User: Two neighbouring cysteines are the most distinctive feature of this site, and methionines, prolines and acidic residues surround them. The target is a YHS domain-containing protein from Actinomycetes, and the binder is a nanobody. These are the starting sequences, each numbered sequentially along the chain shown, not by an antibody scheme.
Target: MAHEHNHDHGHEHAHGGHSHTPAAAPGEELAQCPVMPGSMAVKAEAEAAGLVREYEGTTYYLCCDACAPMFDADPAQYVGA
Starting nanobody: QVQLQESGGGLVQPGGSLRLSCAASGSLSSNHMEGWYRQTPGNQRELVATIHEHYPPYYADSLKGRFTISRENAENTVYLQMNSLKPEDTAIYYCKYMEASEYYRAPEYWGQGTQVTVSS

Predicted complex (target, then binder):
Amino acid sequence: MAHEHNHDHGHEHAHGGHSHTPAAAPGEELAQCPVMPGSMAVKAEAEAAGLVREYEGTTYYLCCDACAPMFDADPAQYVGA
Amino acid sequence: QVQLQESGGGLVQPGGSLRLSCAASGSLSSNHMEGWYRQTPGNQRELVATIHEHYPPYYADSLKGRFTISRENAENTVYLQMNSLKPEDTAIYYCKYMEASEYYRAPEYWGQGTQVTVSS
Repeated sequence: MAHEHNHDHGHEHAHGGHSHTPAAAPGEELAQCPVMPGSMAVKAEAEAAGLVREYEGTTYYLCCDACAPMFDADPAQYVGA
Repeated sequence: QVQLQESGGGLVQPGGSLRLSCAASGSLSSNHMEGWYRQTPGNQRELVATIHEHYPPYYADSLKGRFTISRENAENTVYLQMNSLKPEDTAIYYCKYMEASEYYRAPEYWGQGTQVTVSS
């Protein structure tokens, strides 16, 4: 049905069974947040919100505002697996 | 859905202590993080402390040494022990529960807030 319907999320969307966290849209790039493993950051949203960090030559994308001060205080704690 | 019930706020003299509690109930995730925030009039909420299952707690630099966050897993309750309180600690304190989500942006839940007043 998808290509025949111009509305990508119509109306069945209204009965989603999760809280208020939407899924990433098609084509959005995701990265795993180092502060909350298993949680994904949408790269474009992280960039717009200033939730991107560079540490030892690697770029990290953070999934929430609380993650930024946590990462800044001790990046090695979250990236040193 | 997660519900948070905060308690333990009140009026205290400078140098005193308070312990805040945040009891979580509902559909709790096995992969989550809790935190305490505070807010003064005219300002945004400020992160105070977080607690993780897998990492040491985080504390804002301005508060280190005076506040301790802890978790009672059997009761799904997070505590904030506040010692050596100062008038600048006066604020509404909020508990936040954050879930990890691989396919969804992380859901966030907030308590209603509890007032802490440190009067000189």
What should I know before asking about changes?

Model: The cysteines are the target's Cys63 and Cys64. Structures and binding changes alike are computed here, not measured. Each round is judged against the parent sequence, the best design so far.

User: Take Ala100Leu with Arg105Glu, both in CDR3. Is binding to the target enhanced by this variant?

Model: No, it is predicted to be greatly diminished, so the parent sequence stays. Ala100 rested on the target's Ser39 and Arg105 on its Pro22; the variant has no reliably predicted pose. Glutamate puts a negative charge where arginine was positive, which may suit a site containing Glu28 and Glu45 poorly. The two replacements weren't separated.

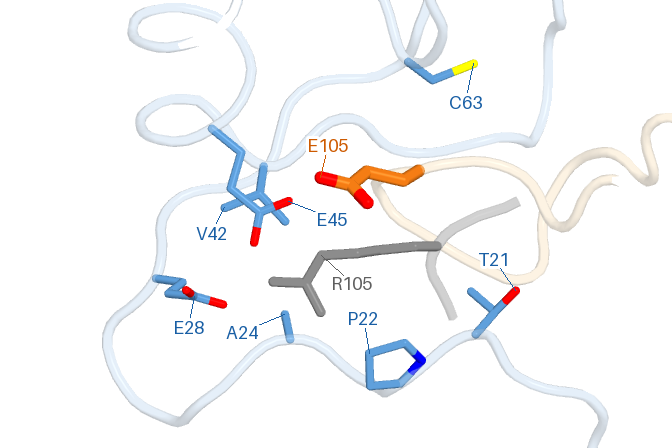
Arg105Glu, with the old side chain gray, the new one orange and target residues, including Pro22, Glu28 and Glu45, blue. Here and below, any dashes link polar atoms that lie close in one sampled model; the discussion ignores those that don't recur across predictions.

User: Rank Met98Tyr, Ala106Pro and Pro107Lys, all in CDR3, against the parent sequence: which binds the target more strongly?

Model: The variant is predicted to be stronger, and all three replacements carry forward. Met98 touched the target's Met36; Tyr98 covers Met36, Cys64 and Ala66. Ala106 only grazed Ser39, whereas Pro106 lies against Met36, Ser39 and Cys63. Position 107 has no steady contact either way. The pose also shifts, bringing Tyr104 onto Ala24 and costing Ala100 its contact with Ser39. Tyrosine's broad aromatic ring probably suits this largely nonpolar patch, though the gain belongs to the group.

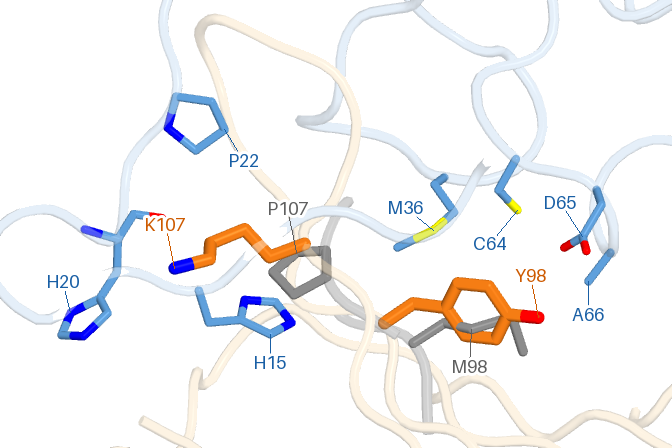
Met98Tyr and Pro107Lys, shown with target residues including Pro22, Met36, Cys64 and Ala66.

User: Does combining Tyr55His in CDR2 with Ala100Leu and Pro106Glu in CDR3 compromise binding relative to the parent sequence?

Model: Yes, the model expects it to bind less well. Tyr55 lay against the target's Pro37, Gln77 and Tyr78. His55 keeps only Tyr78, while its side chain hydrogen-bonds to the backbone of Val35. Leu100 gains firmer contact with Met36 and Ser39, but Glu106 swaps proline's contacts with Met36, Ser39 and Cys63 for Cys64. The pose moves too, and Tyr98 loses Met36. A charged glutamate is plausibly a poor match for Met36 and the cysteines, but the trio was tested only together.

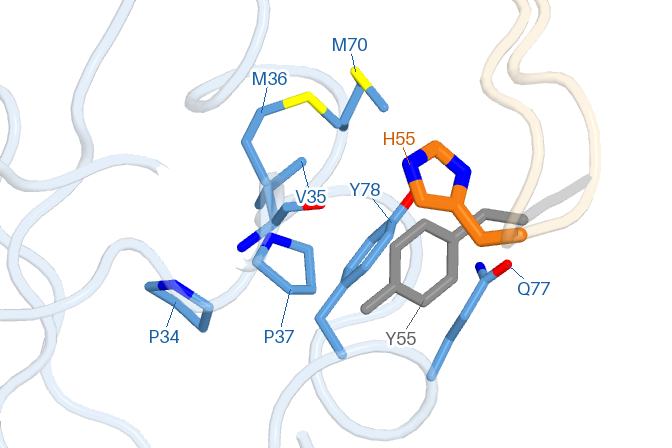
Tyr55His beside the target's Val35, Pro37, Gln77 and Tyr78.

User: Can you please tell me, is the variant with Tyr58Asp in CDR2 and Tyr103Phe and Tyr109Gly in CDR3 better, worse, or the same as the parent sequence for binding the target?

Model: Much worse, by prediction. Tyr58 rests against the target's Pro69, Met70 and Ala73. Tyr103 makes only light contact around Pro22, Leu30 and Met40, and Tyr109 has no steady contact. No trustworthy pose emerges for the variant. Aspartate is small and charged, so it probably can't replace an aromatic ring among those nonpolar neighbours; the other two replacements may also matter.

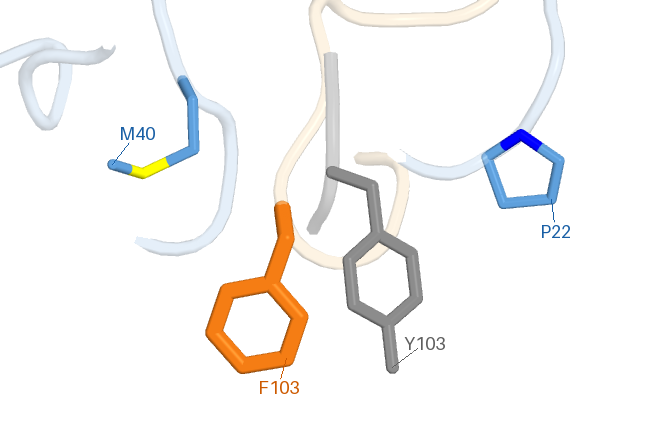
Tyr103Phe near the target's Pro22 and Met40.

User: When comparing with the parent sequence, could you tell me if Tyr103Leu plus Tyr104Phe, neighbours in CDR3, has improved binding to the target?

Model: No, predicted binding has declined. Leu103 still grazes the target's Leu30 and Met40 but no longer reaches Pro22, Ala23 or Ala24. Phe104 keeps its backbone-to-backbone hydrogen bond with Met40 yet loses its packing against Ala24 and Val42. Leucine is smaller than tyrosine and not aromatic, which may explain part of the loss; the pair can't be divided.

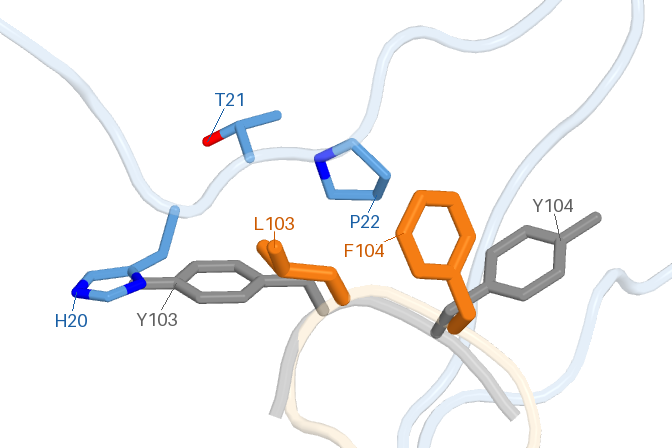
Tyr104Phe and Tyr103Leu, with the target's His20, Thr21 and Pro22.

User: Suppose someone swapped in Tyr55Asp in CDR2, with Ala100Ser and Pro106Trp in CDR3. Would that be an upgrade for binding?

Model: No, a large downgrade is predicted. The parent's Tyr55 covers the target's Pro37, Gln77 and Tyr78, Ala100 sits lightly near Met36, Gly38 and Ser39, and Pro106 touches Met36, Ser39 and Cys63. The variant's pose is too uncertain to read contacts from. Aspartate offers no aromatic surface, and tryptophan is far bulkier than proline; either could plausibly hurt.

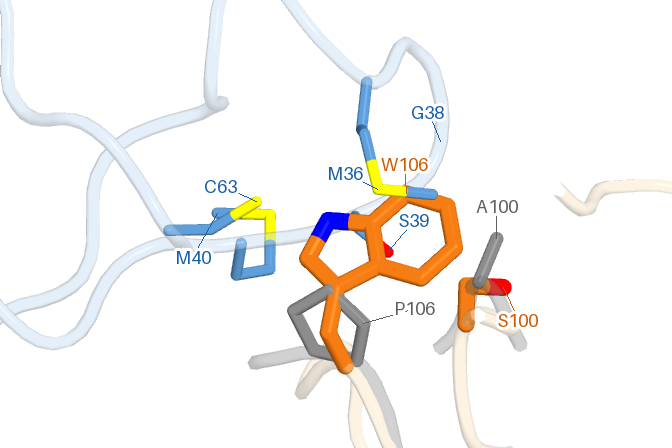
Pro106Trp and Ala100Ser near the target's Met36, Gly38, Ser39 and Cys63.

User: Is binding to the target enhanced by Tyr58Phe in CDR2 with Tyr98His in CDR3?

Model: No, it is predicted to be strongly diminished. Phe58 keeps the target's Pro69 and Met70 but loses Ala73. His98 keeps Met36 and Cys64 but loses Ala66. Elsewhere, Ala100 gains Ser39, while backbone hydrogen bonds from Ser101 to Ser39 and between Tyr104 and Met40 disappear. Histidine is smaller and more polar than tyrosine, a possible handicap at 98, but the round doesn't isolate it.

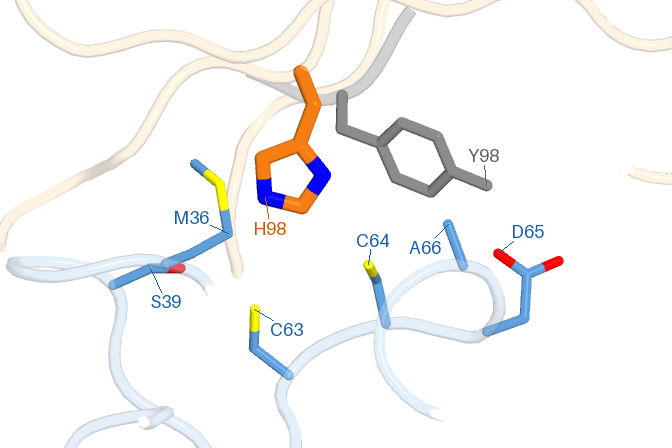
Tyr98His with target residues including Met36, Cys64 and Ala66.

User: Rank Thr50Lys in CDR2, with Tyr98Phe and Arg105Val in CDR3, against the parent sequence: which binds the target more strongly?

Model: The parent sequence does, by a wide predicted margin. In it, Thr50 touches the target's Met70, Tyr98 covers Met36, Cys64 and Ala66, and Arg105 forms a salt bridge with Glu45. The variant yields no dependable pose. Uncharged valine cannot form that salt bridge, a likely contributor, though the other replacements could share the blame.

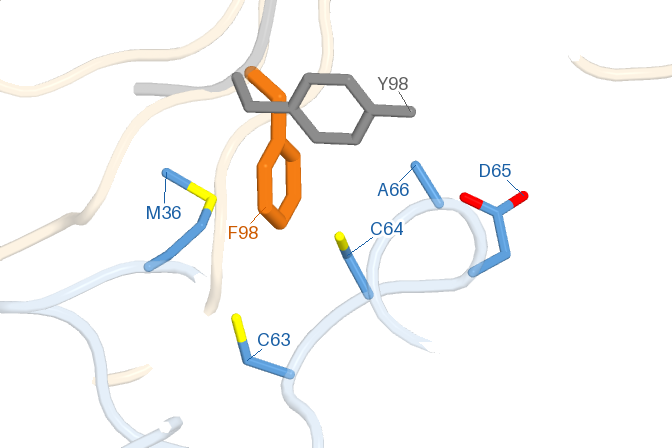
Tyr98Phe near the target's Met36, Cys64, Asp65 and Ala66.

User: Does Tyr58Trp in CDR2 with Tyr103Pro in CDR3 compromise binding relative to the parent sequence?

Model: Yes, predicted binding weakens. Trp58 keeps the target's Pro69 and Met70, and its side chain hydrogen-bonds to the backbone of Pro69, but it loses Ala73. Pro103 settles on Ala23. Around them, Leu47 loses Pro69, Tyr55 loses Pro37 and Tyr104 loses Val42. Tryptophan's extra bulk may disturb its surroundings, but proline at 103 changed at the same time.

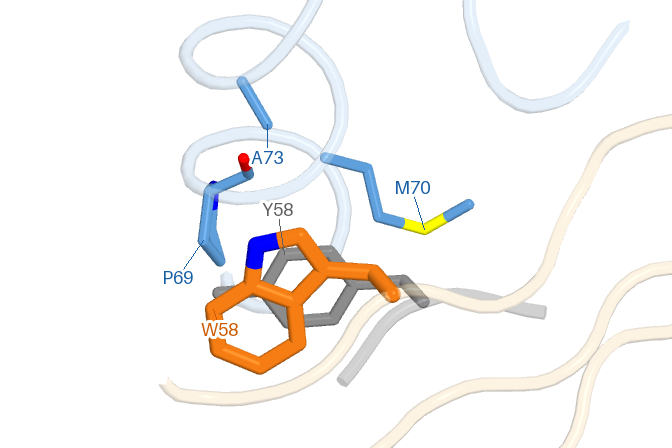
Tyr58Trp beside the target's Pro69, Met70 and Ala73.

User: Is the variant with Asn31Met in CDR1 and Tyr55Leu and Tyr58Ile in CDR2 better, worse, or the same as the parent sequence for binding the target?

Model: Much worse, according to the prediction. Asn31's side chain hydrogen-bonds to the backbone of the target's Pro37, Tyr55 covers Pro37, Gln77 and Tyr78, and Tyr58 covers Pro69, Met70 and Ala73. The variant has no confidently modelled pose. It removes a polar side chain and two aromatic rings together, so losing any of them could plausibly contribute.

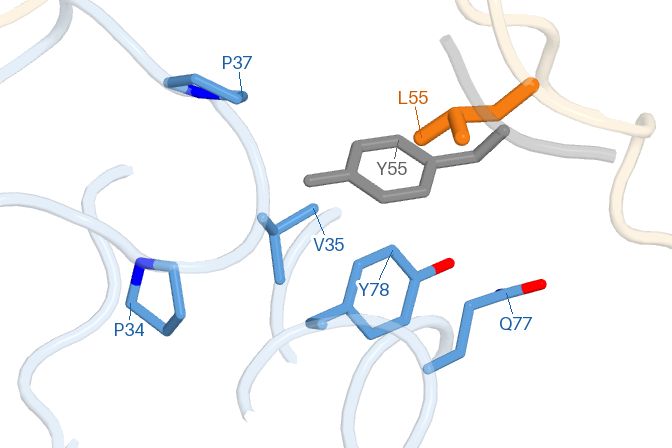
Tyr55Leu near the target's Val35, Pro37, Gln77 and Tyr78.

User: Compared with the parent sequence, has His54Tyr in CDR2 with Ser101Asn in CDR3 improved binding to the target?

Model: Yes, predicted binding has improved, and both replacements carry forward. Position 54 has no steady target contact before or after. Ser101's backbone hydrogen-bonds to the target's Ser39; Asn101 keeps that and adds a backbone-to-backbone bond with Gly38. That extra bond may help, but it doesn't involve the asparagine side chain, so the contacts don't show why asparagine itself would be preferred.

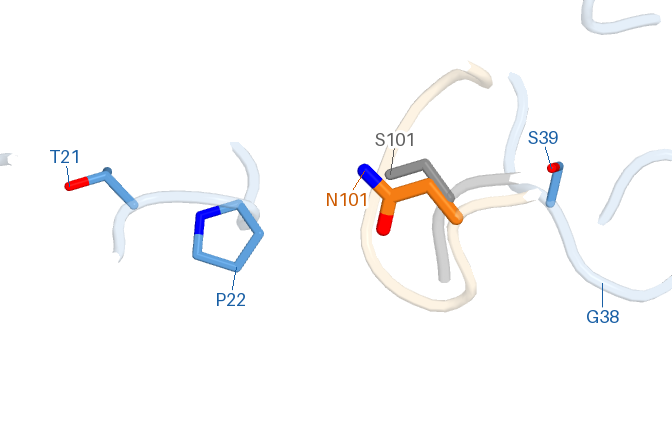
Ser101Asn with the target's Thr21, Pro22, Gly38 and Ser39.

User: Suppose someone swapped in Pro56Thr and Tyr58Met in CDR2, with Asn101Leu in CDR3. Would that be an upgrade for binding?

Model: No, the prediction is a steep downgrade. Pro56's packing on the target's Gln77 becomes a hydrogen bond from Thr56's backbone. Met58 loses Ala73 but keeps Pro69 and Met70. Leu101 merely skims Gly38, Ser39 and Met40, without asparagine's two backbone hydrogen bonds. Glu102 also loses its bond with Gly38, and Tyr104 loses Glu28. Leucine's nonpolar side chain may fit this polar stretch badly, but three replacements changed together.

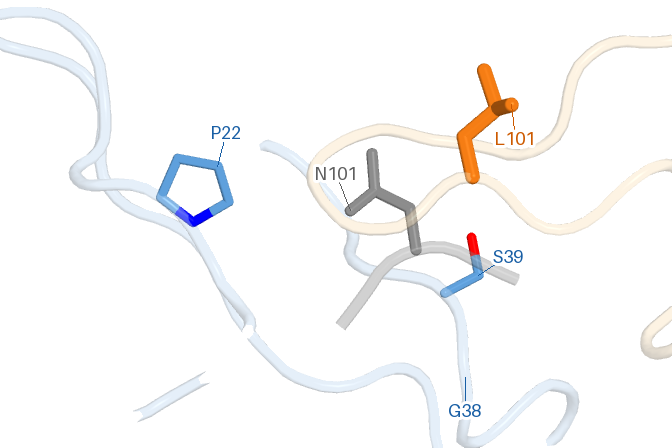
Asn101Leu with the target's Pro22, Gly38 and Ser39.

User: Is binding to the target enhanced by Tyr103Leu with Arg105His, both in CDR3?

Model: No, it is predicted to be diminished. Leu103 makes only light contacts, much as Tyr103 did. His105 loses the salt bridge with the target's Glu45 but gains a backbone-to-backbone hydrogen bond with Met40. Tyr104 also loses its packing on Glu28. Histidine is usually less positively charged than arginine, so a weaker attraction to Glu45 is a reasonable inference, not an isolated effect.

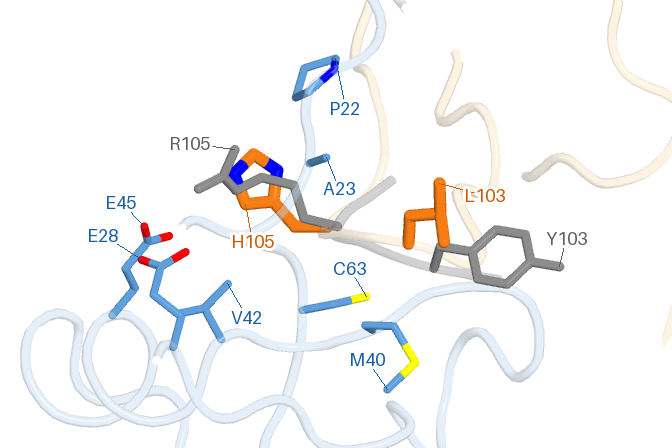
Arg105His and Tyr103Leu, with target residues including Glu28, Met40 and Glu45.

User: Rank Ala100Pro with Pro106Ala, both in CDR3, against the parent sequence: which binds the target more strongly?

Model: The parent sequence is predicted to bind far more strongly. Pro100 trades the target's Gly38 for Met36 and Ser39. Ala106 keeps Met36 and hydrogen-bonds to Ser39 through its backbone, but loses Cys63. Asn101 even gains a backbone bond with Met40. Alanine is smaller than proline, which may account for the lost cysteine contact, but the contacts don't explain so large a drop.

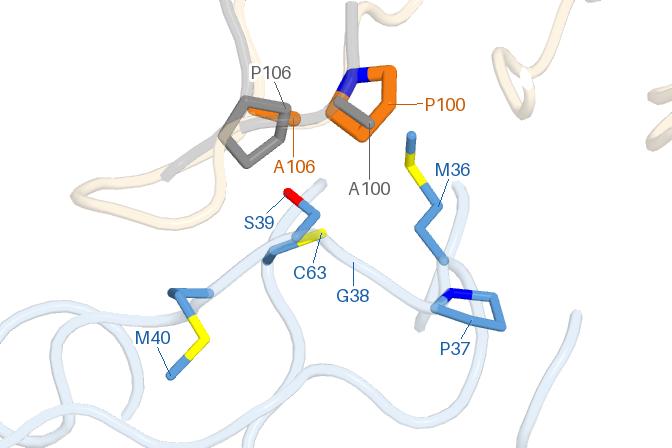
Pro106Ala and Ala100Pro near the target's Met36, Gly38, Ser39 and Cys63.

User: Does Glu34Ile in CDR1 with His52Ser in CDR2 compromise binding relative to the parent sequence?

Model: No, it is predicted to be an improvement, and both replacements carry forward. Position 34 has no steady contact before or after, and Ser52 gives up histidine's light touch on the target's Val35 and Pro37. The gains lie nearby: Tyr54 reaches Pro37, while Tyr55 packs on Val35 and its side chain hydrogen-bonds to the backbone of Pro34. Pro56 loses Gln77. Serine's smaller size may leave room for these tyrosines, though isoleucine's share is unknown.

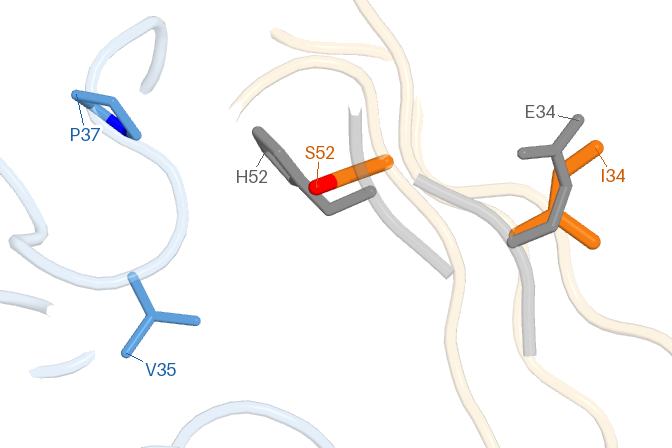
His52Ser and Glu34Ile, with the target's Val35 and Pro37.

User: Is the variant with Tyr58Thr in CDR2 and Ala100Gly and Tyr104Phe in CDR3 better, worse, or the same as the parent sequence for binding the target?

Model: Much worse, the model predicts. Thr58 retains only the target's Met70, and Gly100 has just light contacts. Phe104 keeps Leu30, Val42 and its backbone bond with Met40, but loses the hydrogen bond to Glu28 and the packing on Pro22, Ala23 and Ala24. Tyr54 and Tyr55 lose contacts too, although Asn31's side chain gains a bond to Gly38's backbone. Phenylalanine lacks tyrosine's hydroxyl and threonine is much smaller than tyrosine, so both plausibly contribute.

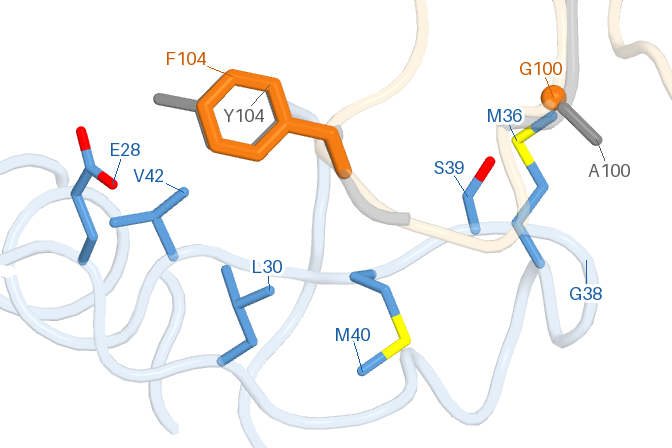
Tyr104Phe and Ala100Gly, with target residues including Glu28, Leu30, Gly38 and Val42.

User: Has the version with Tyr58Phe in CDR2 and Ala100Trp and Lys107Ala in CDR3 improved binding to the target over the parent sequence?

Model: No, predicted binding has declined. Phe58 keeps the target's Pro69, Met70 and Ala73. Trp100 covers Met36, Pro37 and Gly38, more than Ala100 did. Ala107, however, loses lysine's contact with Pro22, and Tyr55 loses Val35. Alanine is probably too short to replace lysine's reach, but tryptophan's bulk could also be costly.

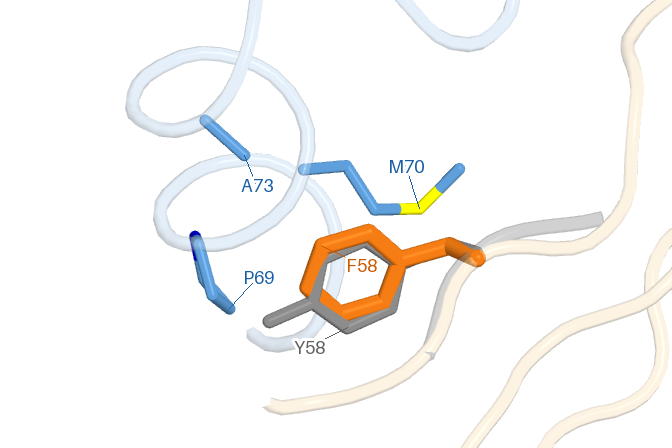
Tyr58Phe beside the target's Pro69, Met70 and Ala73.

User: Suppose someone swapped in Tyr55Trp in CDR2, with Glu102Leu and Arg105His in CDR3. Would that be an upgrade for binding?

Model: No, more of a wash: predicted binding is about the same, and the parent sequence stays. Trp55 keeps the target's Gln77 and Tyr78, while its side chain's hydrogen bond moves from the backbone of Pro34 to that of Val35. Leu102 keeps the backbone-to-backbone bond with Gly38. His105 loses the Glu45 salt bridge and makes only light contacts. Tryptophan is also a large aromatic, which may help preserve the CDR2 contacts.

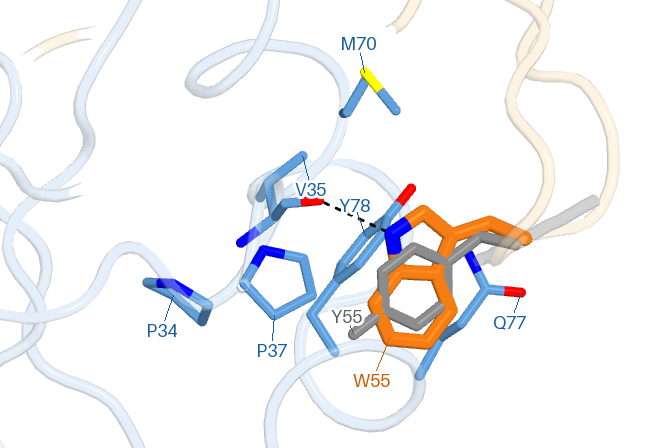
Tyr55Trp with target residues including Pro34, Val35, Gln77 and Tyr78.

User: Which sequence comes out on top overall?

Model: The parent sequence from that comparison, carrying Glu34Ile, His52Ser, His54Tyr, Met98Tyr, Ser101Asn, Ala106Pro and Pro107Lys. It is predicted to bind far better than the starting design, with a confidently modelled interface.
Final nanobody: QVQLQESGGGLVQPGGSLRLSCAASGSLSSNHMIGWYRQTPGNQRELVATISEYYPPYYADSLKGRFTISRENAENTVYLQMNSLKPEDTAIYYCKYYEANEYYRPKEYWGQGTQVTVSS

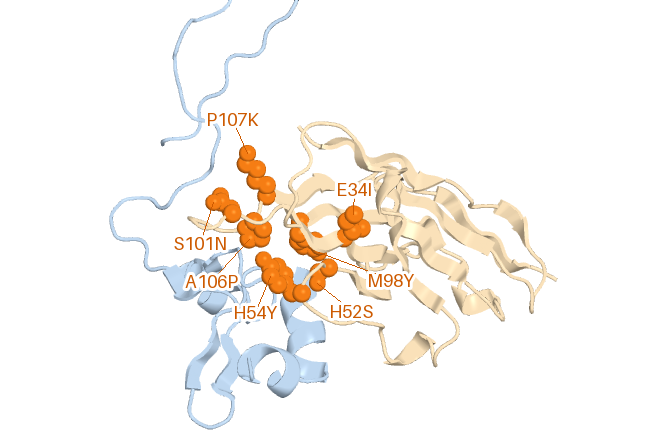
The whole final complex, with the target pale blue, the nanobody pale orange and side chains that differ from the start as orange spheres.

User: So what does this target want from a binder?

Model: The predictions favor aromatic side chains at CDR2 positions 55 and 58. Tyr58 covers the target's Pro69, Met70 and Ala73, and no replacement there came out ahead, even phenylalanine with those contacts intact. At 55, histidine, aspartate and leucine appeared in weaker variants, while tryptophan appeared in one that held level.

In CDR3, they favor tyrosine at 98, over Met36, Cys64 and Ala66, and at 104, where it also hydrogen-bonds to Glu28. Small alanine at 100 and compact proline at 106 outlasted every alternative tried, though always in combinations. Asparagine suits 101, where the backbone bonds to Gly38 and Ser39.

Charge should complement the target's acids. Lys96 pairs with Asp65 and Arg105 with Glu45; glutamate and valine at 105 came with large predicted losses, while histidine gave one loss and one tie. Avoid adding negative charge near these acids. Glu108 already sits close to Asp65, an untested liability. Avoid, too, trading the aromatic residues for small or charged ones. Because every round combined replacements, these are preferences to test singly, not settled rules.